The target is a tyrosine-type recombinase/integrase from Enterobacterales.

Target sequence: MSDSENTFEMIAREWYTMKSVRWSSGYASDIMEAFRNDIFPYVGKRPIAEIKPLELLNVMRKMEKRGALEKMRKVRKRCSAVFRYAIATGRAEINPRGRLNQLAYHAQSTTLSFP

Starting nanobody, numbered sequentially along its chain: EVQLVESGGGLVQPGGSLRLSCAASGRMFSANNIAWYRQAPGKGRELVAGILKGGELIYADSVKGRFTISRDNAKNTLYLQMNSLRPEDTAVYYCAAVFDLGLGPGDDDGVYEVYWGQGTLVTVSS

Here is the predicted structure of the unmutated complex.
Amino acid sequence: MSDSENTFEMIAREWYTMKSVRWSSGYASDIMEAFRNDIFPYVGKRPIAEIKPLELLNVMRKMEKRGALEKMRKVRKRCSAVFRYAIATGRAEINPRGRLNQLAYHAQSTTLSFP
Amino acid sequence: EVQLVESGGGLVQPGGSLRLSCAASGRMFSANNIAWYRQAPGKGRELVAGILKGGELIYADSVKGRFTISRDNAKNTLYLQMNSLRPEDTAVYYCAAVFDLGLGPGDDDGVYEVYWGQGTLVTVSS
């Protein structure tokens, strides 16, 4: 609809392009592959400001079931970075509805808690 | 300490061209990305084109082949040449300097600081 331009996938790809200058090509490729395989199919088309904590938790549980705990932790942190980028560039807000964005600032590294 | 100031917006017919300029301070040109974003009425902002610190150019798919980003480092000016304009290009266009304050490769923390201009309106209408 009118918000299709600021989907999670669009913002993540913008973030990736900016960050990948600092990464080796292999590392950059691994990050995008994880987004394509594990995240974009589930939330990629959603306007980034509307994604709820439970939706991301469900996606992360799919990775955990496959035994990919360390990959899941890395992807969770990358998703948090994408949300902070969206906030910084005016495509999402820190607000009561979006407790996710506030928790992403204080995300714990050892447990899957919605940031 | 210093602003980004856009200019060059206006009313143009479909198929026409416009060139946008962004006057920036030298500090803004040290950003990780200096770029054009746009915001259509009732919609969120989106990336249009950017120049990364290493000189790499990035473009949104919707503008590839029609828009060209460039910069003049002596004048601290960022440009956007817009050709073959379409009604869907109608938006306020913003110049932005994006600083990635994160440290080191593999850093999973995104700490960003973004500076915005006030924008210049581009209207594409027959």
């Amino acid at each position: 609809m009118s918000d299709s331009e600021n989907t999670f996938e669009m913002i993540a790809r913008e973030w990736y392009t900016m960050k990948s200058v600092r990464w080796s090509s292999g590392y950059a490729s691994d990050i995008m592959e994880a987004f394509r395989n594990d995240i974009f199919p589930y939330v990629g088309k959603r306007p980034i400001a509307e994604i709820k904590p439970l939706e991301l938790l469900n996606v992360m549980r799919k990775m955990e079931k496959r035994g990919a705990l360390e990959k899941m932790r890395k992807v969770r942190k990358r998703c948090s970075a994408v949300f902070r980028y969206a906030i910084a560039t005016g495509r999402a807000e820190i607000n009561p509805r979006g407790r996710l964005n506030q928790l992403a600032y204080h995300a714990q590294s050892t447990t899957l808690s919605f940031p | 300490e210093v602003q980004l100031v856009e200019s060059g917006g206006g009313l143009v017919q479909p198929g026409g061209s416009l060139r946008l300029s962004c006057a920036a301070s030298g500090r803004m040109f040290s950003a990780n990305n200096i770029a054009w974003y746009r915001q259509a009425p009732g919609k969120g902002r989106e990336l249009v084109a950017g120049i990364l610190k290493g000189g790499e150019l990035i473009y949104a798919d919707s503008v590839k082949g029609r828009f060209t980003i460039s910069r003049d480092n002596a004048k601290n000016t960022l440009y956007l040449q817009m050709n073959s304009l379409r009604p869907e290009d109608t938006a306020v266009y913003y110049c932005a300097a994006v600083f990635d304050l994160g440290l080191g490769p593999g850093d999973d923390d995104g700490v960003y600081e973004v500076y915005w201009g006030q924008g210049t309106l581009v209207t594409v209408s027959s």

Nothing here is measured: every structure and outcome is a computed prediction.

## Mutant 1: N32D

Is binding up, down or flat after N32D in the binder's CDR1?

Prediction: Up. The starting design cannot be placed reliably on the target, whereas the mutant settles with D32 against target M18 and salt-bridged to target R22. The added charge plausibly helps it dock. This mutant becomes the incumbent, the design that subsequent mutations build on.

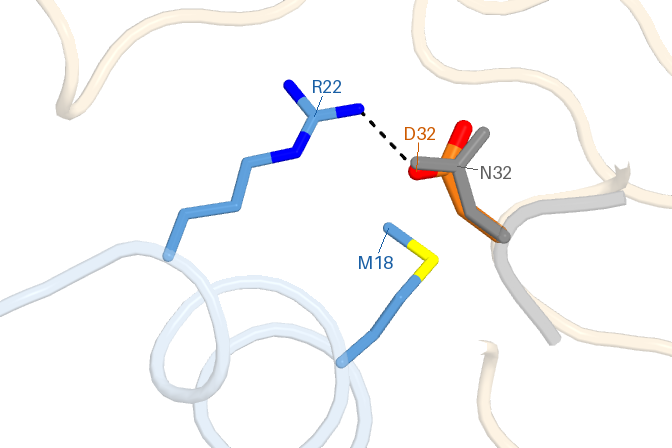
N32D beside target M18 and R22, with the old side chain gray, the new one orange and target residues blue. Dashes in these pictures mark polar contacts in a single prediction; some don't hold up in repeat predictions, and the text doesn't count them.

## Mutant 2: D32L

Does D32L compromise binding?

Prediction: Yes, severely. Leucine cannot keep aspartate's salt bridge to target R22, and the binder no longer has a dependable placement. A hydrophobic side chain seems ill suited beside this arginine. D32 stays.

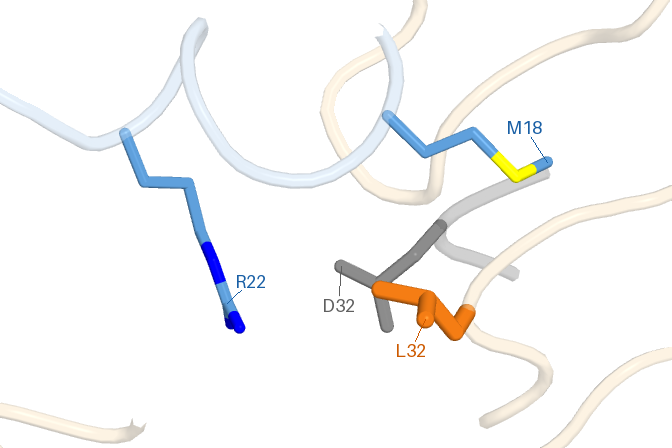
D32L with target M18 and R22.

## Mutant 3: N33L/D109S

Would N33L/D109S bind less well than the incumbent?

Prediction: No, it would bind far better. In CDR1, L33 rests on target M18 as asparagine did, but offers a nonpolar match. In CDR3, D109 grazed target K19 and R84, and S109 grazes A81 and R84. Binder Y37 and R45 gain contacts with target R91, binder E46 escapes the like charge of target E5, and contacts with target T17 and Y27 are lost. Neither mutation can be credited alone, and both enter the incumbent.

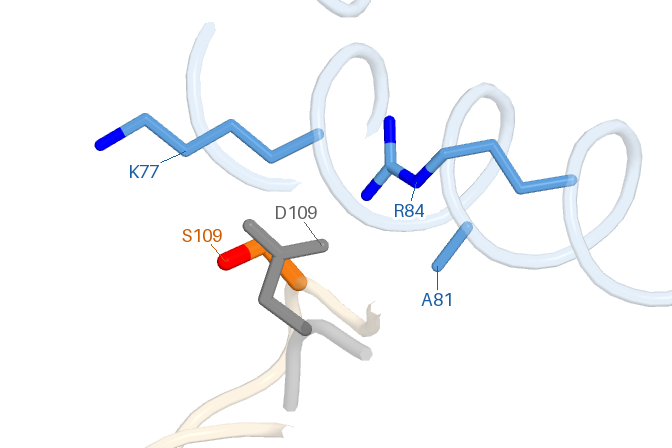
D109S with target K77, A81 and R84.

## Mutant 4: S109G

If we swap in S109G, does the binder hold on any differently?

Prediction: Not really. Like serine, glycine only skims target A81 and R84, and it also brushes K77. The serine side chain appears dispensable, and a new salt bridge from binder D108 to target K77 brings no net gain. S109 stays.

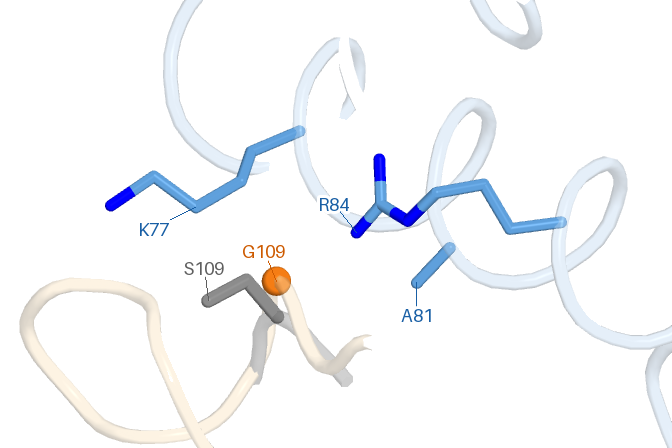
S109G with target K77, A81 and R84.

## Mutant 5: D100N

Up, down or flat: where does D100N take binding?

Prediction: Down. D100 in CDR3 forms salt bridges with target K19 and R22. Asparagine keeps the packing and the backbone hydrogen bond to R22 but loses those bridges, which points to the value of the charge. Binder D107 pairs with K19 instead without making up the loss. The incumbent keeps D100.

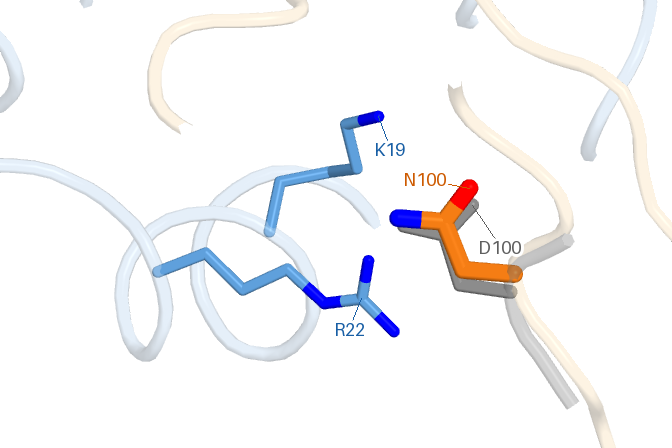
D100N with target K19 and R22.

## Mutant 6: G106D

Is binding compromised by G106D?

Prediction: No, it is intact. This CDR3 position hydrogen-bonds to target Y27 through its backbone, which either residue can supply. Aspartate also leans against Y27, but neither this nor contacts gained elsewhere yield a clear benefit. G106 remains.

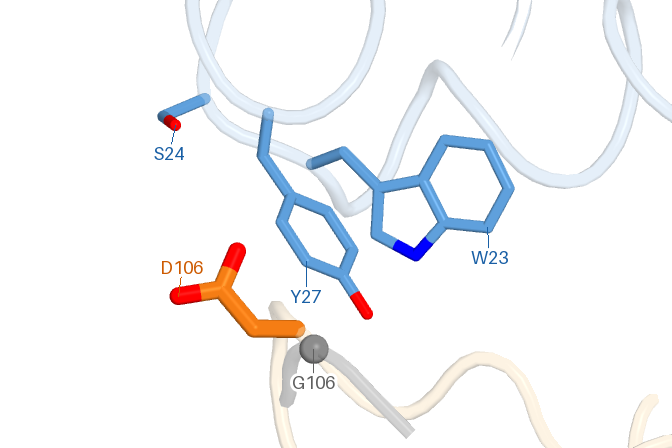
G106D with target W23, S24 and Y27.

## Mutant 7: L52Y/D108E

Would L52Y/D108E bind less well than the incumbent?

Prediction: Yes, less well. In CDR2, Y52 keeps leucine's contacts with target M18 and V21 and adds a hydrogen bond to the M18 backbone. In CDR3, E108 retains the salt bridge to target R78 and reaches Y27 and I31. However, the binder shifts, and its D32, Y37 and R45 lose contacts with target M18, R91 and N6, respectively. Either larger side chain could be responsible, and neither is kept.

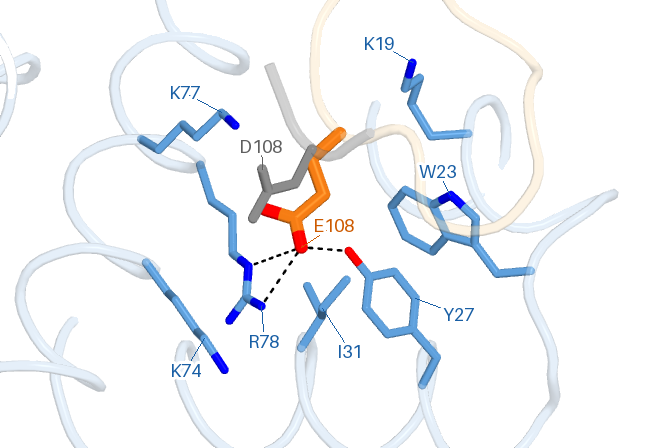
D108E with target residues including Y27, I31 and R78.

## Mutant 8: S109T

Does swapping in S109T change the binder's hold?

Prediction: No, it is much as before. Where serine made only glancing contacts, threonine lies against target K77 and makes a backbone hydrogen bond to target R84. Small, uncharged residues seem interchangeable here. The incumbent stands.

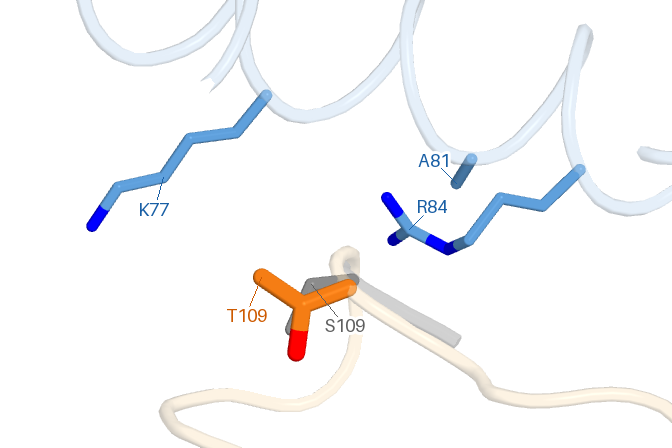
S109T with target K77, A81 and R84.

## Mutant 9: S109M/G110Q

Is binding up, down or flat after S109M/G110Q?

Prediction: Sharply down. M109 presses against target R84 and P115, going beyond serine's light touch. Q110 meets target A81 and hydrogen-bonds to K19, but glycine's backbone bond to R84 disappears and the binder moves. This stretch of CDR3 may lack room for so much bulk, though the two effects cannot be separated. Both mutations are dropped.

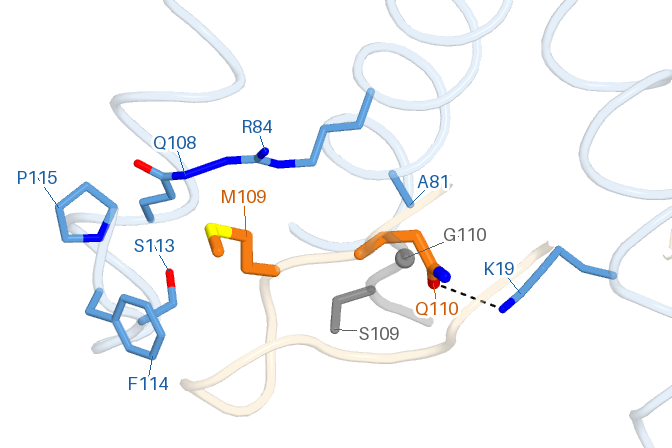
S109M/G110Q near target K19, A81, R84 and P115, with the old binder overlaid on the new pose.

## Mutant 10: G110I

Does G110I compromise binding?

Prediction: Yes, it does. Isoleucine preserves the backbone hydrogen bond to target R84 and adds packing against A81 and R84, so the contacts do not explain the loss. Perhaps the loop needs glycine's flexibility or small size. G110 stays.

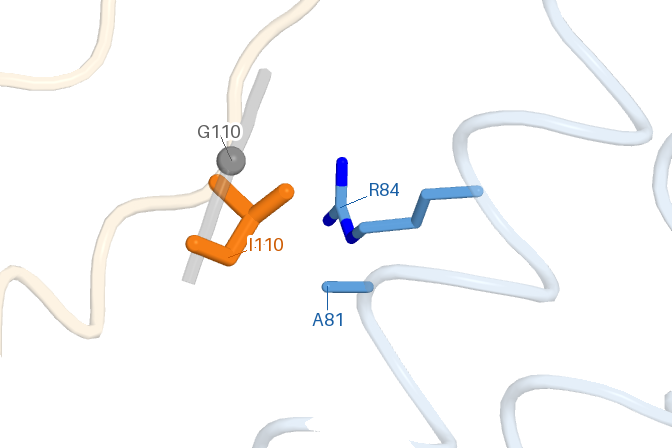
G110I with target A81 and R84.

## Mutant 11: L52N

Would L52N bind less well than the incumbent?

Prediction: No, it would bind better. Leucine sat against target M18 and V21. Asparagine sits against T17 and V21 and hydrogen-bonds to the T17 backbone, suggesting that a compact polar group suits this spot. Binder Y37, I58 and V98 gain contacts with target Y85, E14 and M18, respectively, although binder R45 loses its bond to target R91. L52N joins the incumbent.

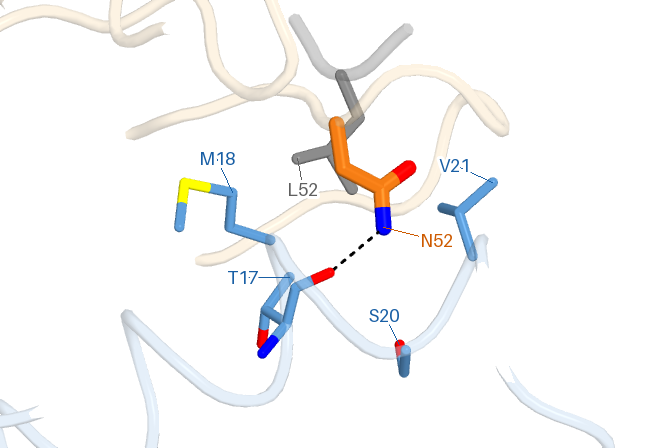
L52N with target T17, M18, S20 and V21.

## Mutant 12: Y112L

If we swap in Y112L, does the binder hold on any differently?

Prediction: Not really. Y112 in CDR3 hydrogen-bonds to target W15 and nestles against M18, R84 and Y85. Leucine gives up that bond and contacts target M18, Y85 and A88, so hydrophobic packing may be enough. Binder D100 also loses its salt bridge to target R22 at no evident cost. Y112 is retained.

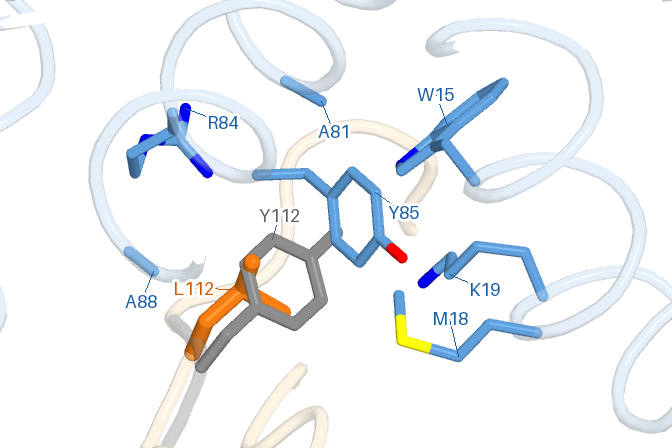
Y112L with target residues including W15, M18, R84, Y85 and A88.

## Mutant 13: D32N

Up, down or flat: what does the reversion D32N do to binding?

Prediction: Flat. Asparagine still touches target M18 but loses the salt bridge to R22. Binder D100 also loses contacts with R22, while binder G104 gains a backbone bond to it. The charge that helped the starting design seems less important in this improved interface. The incumbent keeps D32.

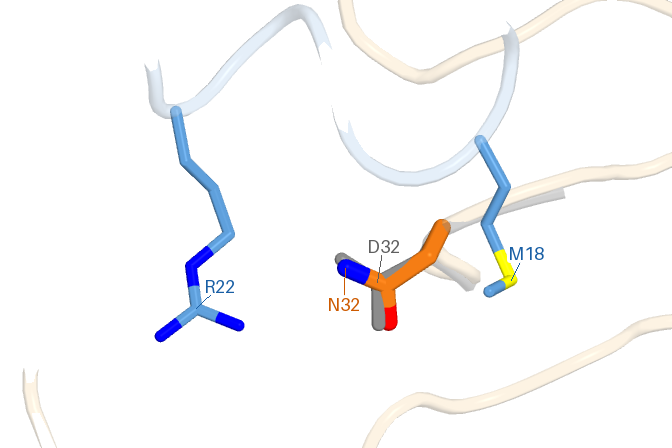
D32N with target M18 and R22.

## Mutant 14: N52M

Is binding compromised by N52M?

Prediction: Yes, severely. Methionine touches target T17 and M18 but gives up V21 and the hydrogen bond to the T17 backbone. Binder L33, Y37 and I58 also lose contacts with target M18, Y85 and E14, respectively. The longer, nonpolar side chain appears to unsettle the wider interface. N52 stays.

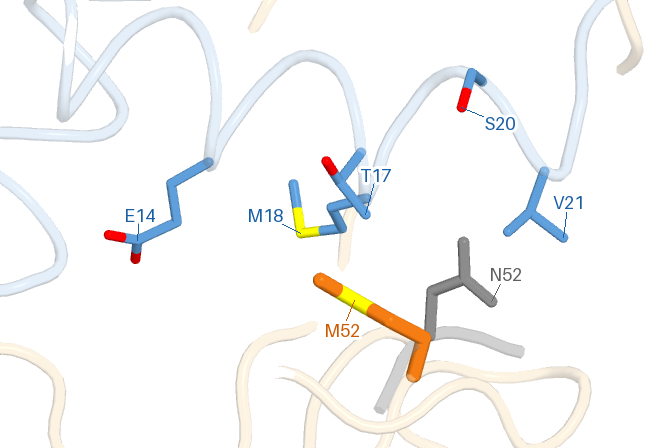
N52M with target E14, T17, M18, S20 and V21.

## Mutant 15: L33V/S109E

Would L33V/S109E bind less well than the incumbent?

Prediction: Yes, less well. V33 still meets target M18, but E109 merely brushes target R84, where the incumbent's S109 now makes a backbone hydrogen bond. Binder N52 and V98 lose packing against target T17 and M18, respectively. The shorter valine, the larger, charged glutamate or both could be at fault. Neither is kept.

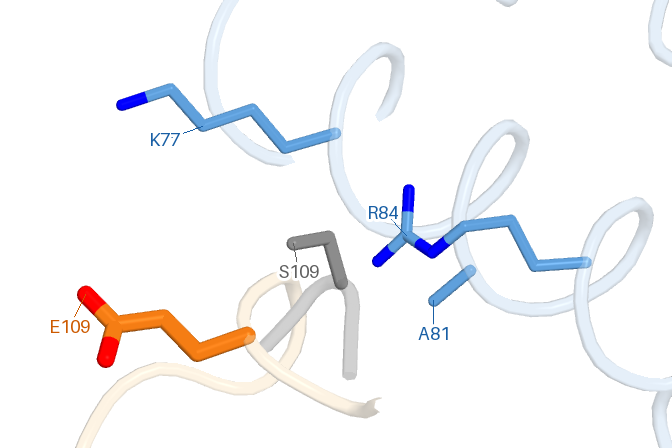
S109E with target K77, A81 and R84.

## What the predictions favor

The best design is mutant 11, which carries N32D/N33L/L52N/D109S. It is predicted to bind far better than the start, with moderate confidence in the modelled interface.

Final sequence: EVQLVESGGGLVQPGGSLRLSCAASGRMFSADLIAWYRQAPGKGRELVAGINKGGELIYADSVKGRFTISRDNAKNTLYLQMNSLRPEDTAVYYCAAVFDLGLGPGDDSGVYEVYWGQGTLVTVSS

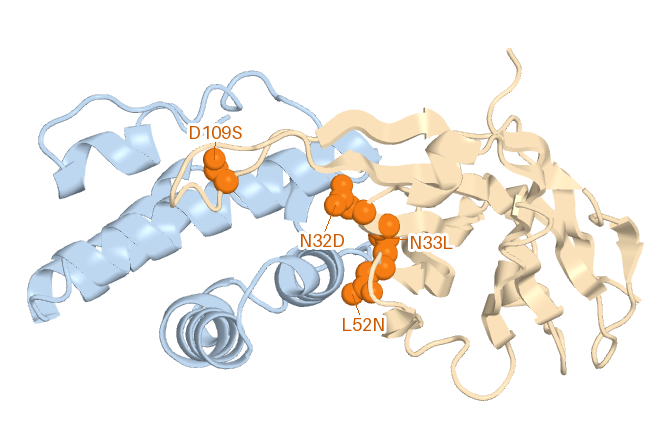
The final complex, with the target pale blue, the binder pale orange and the side chains of N32D/N33L/L52N/D109S as orange spheres.

The predictions favor a nonpolar center, with binder L33, V98 and Y112 gathered around target M18 and the last two also meeting Y85. Leucine serves about as well at 112. Framework residues extend the interface, notably binder Y37 against target Y85 and R91, though they go untested.

Around that center, the predictions favor polar partners: asparagine at binder position 52 for the target's T17 backbone, and a negative charge at 100 for target K19 and R22. Binder D108 pairs with target R78. Binder position 32 accepts aspartate or asparagine once the other mutations are in place, 109 accepts small, uncharged residues, and 110 does best as glycine.

The binder changes to avoid are leucine at 32, methionine at 52, loss of charge at 100 and added bulk at 110. Extra contacts alone do not ensure better predicted binding, especially when they come with a shift of the whole binder.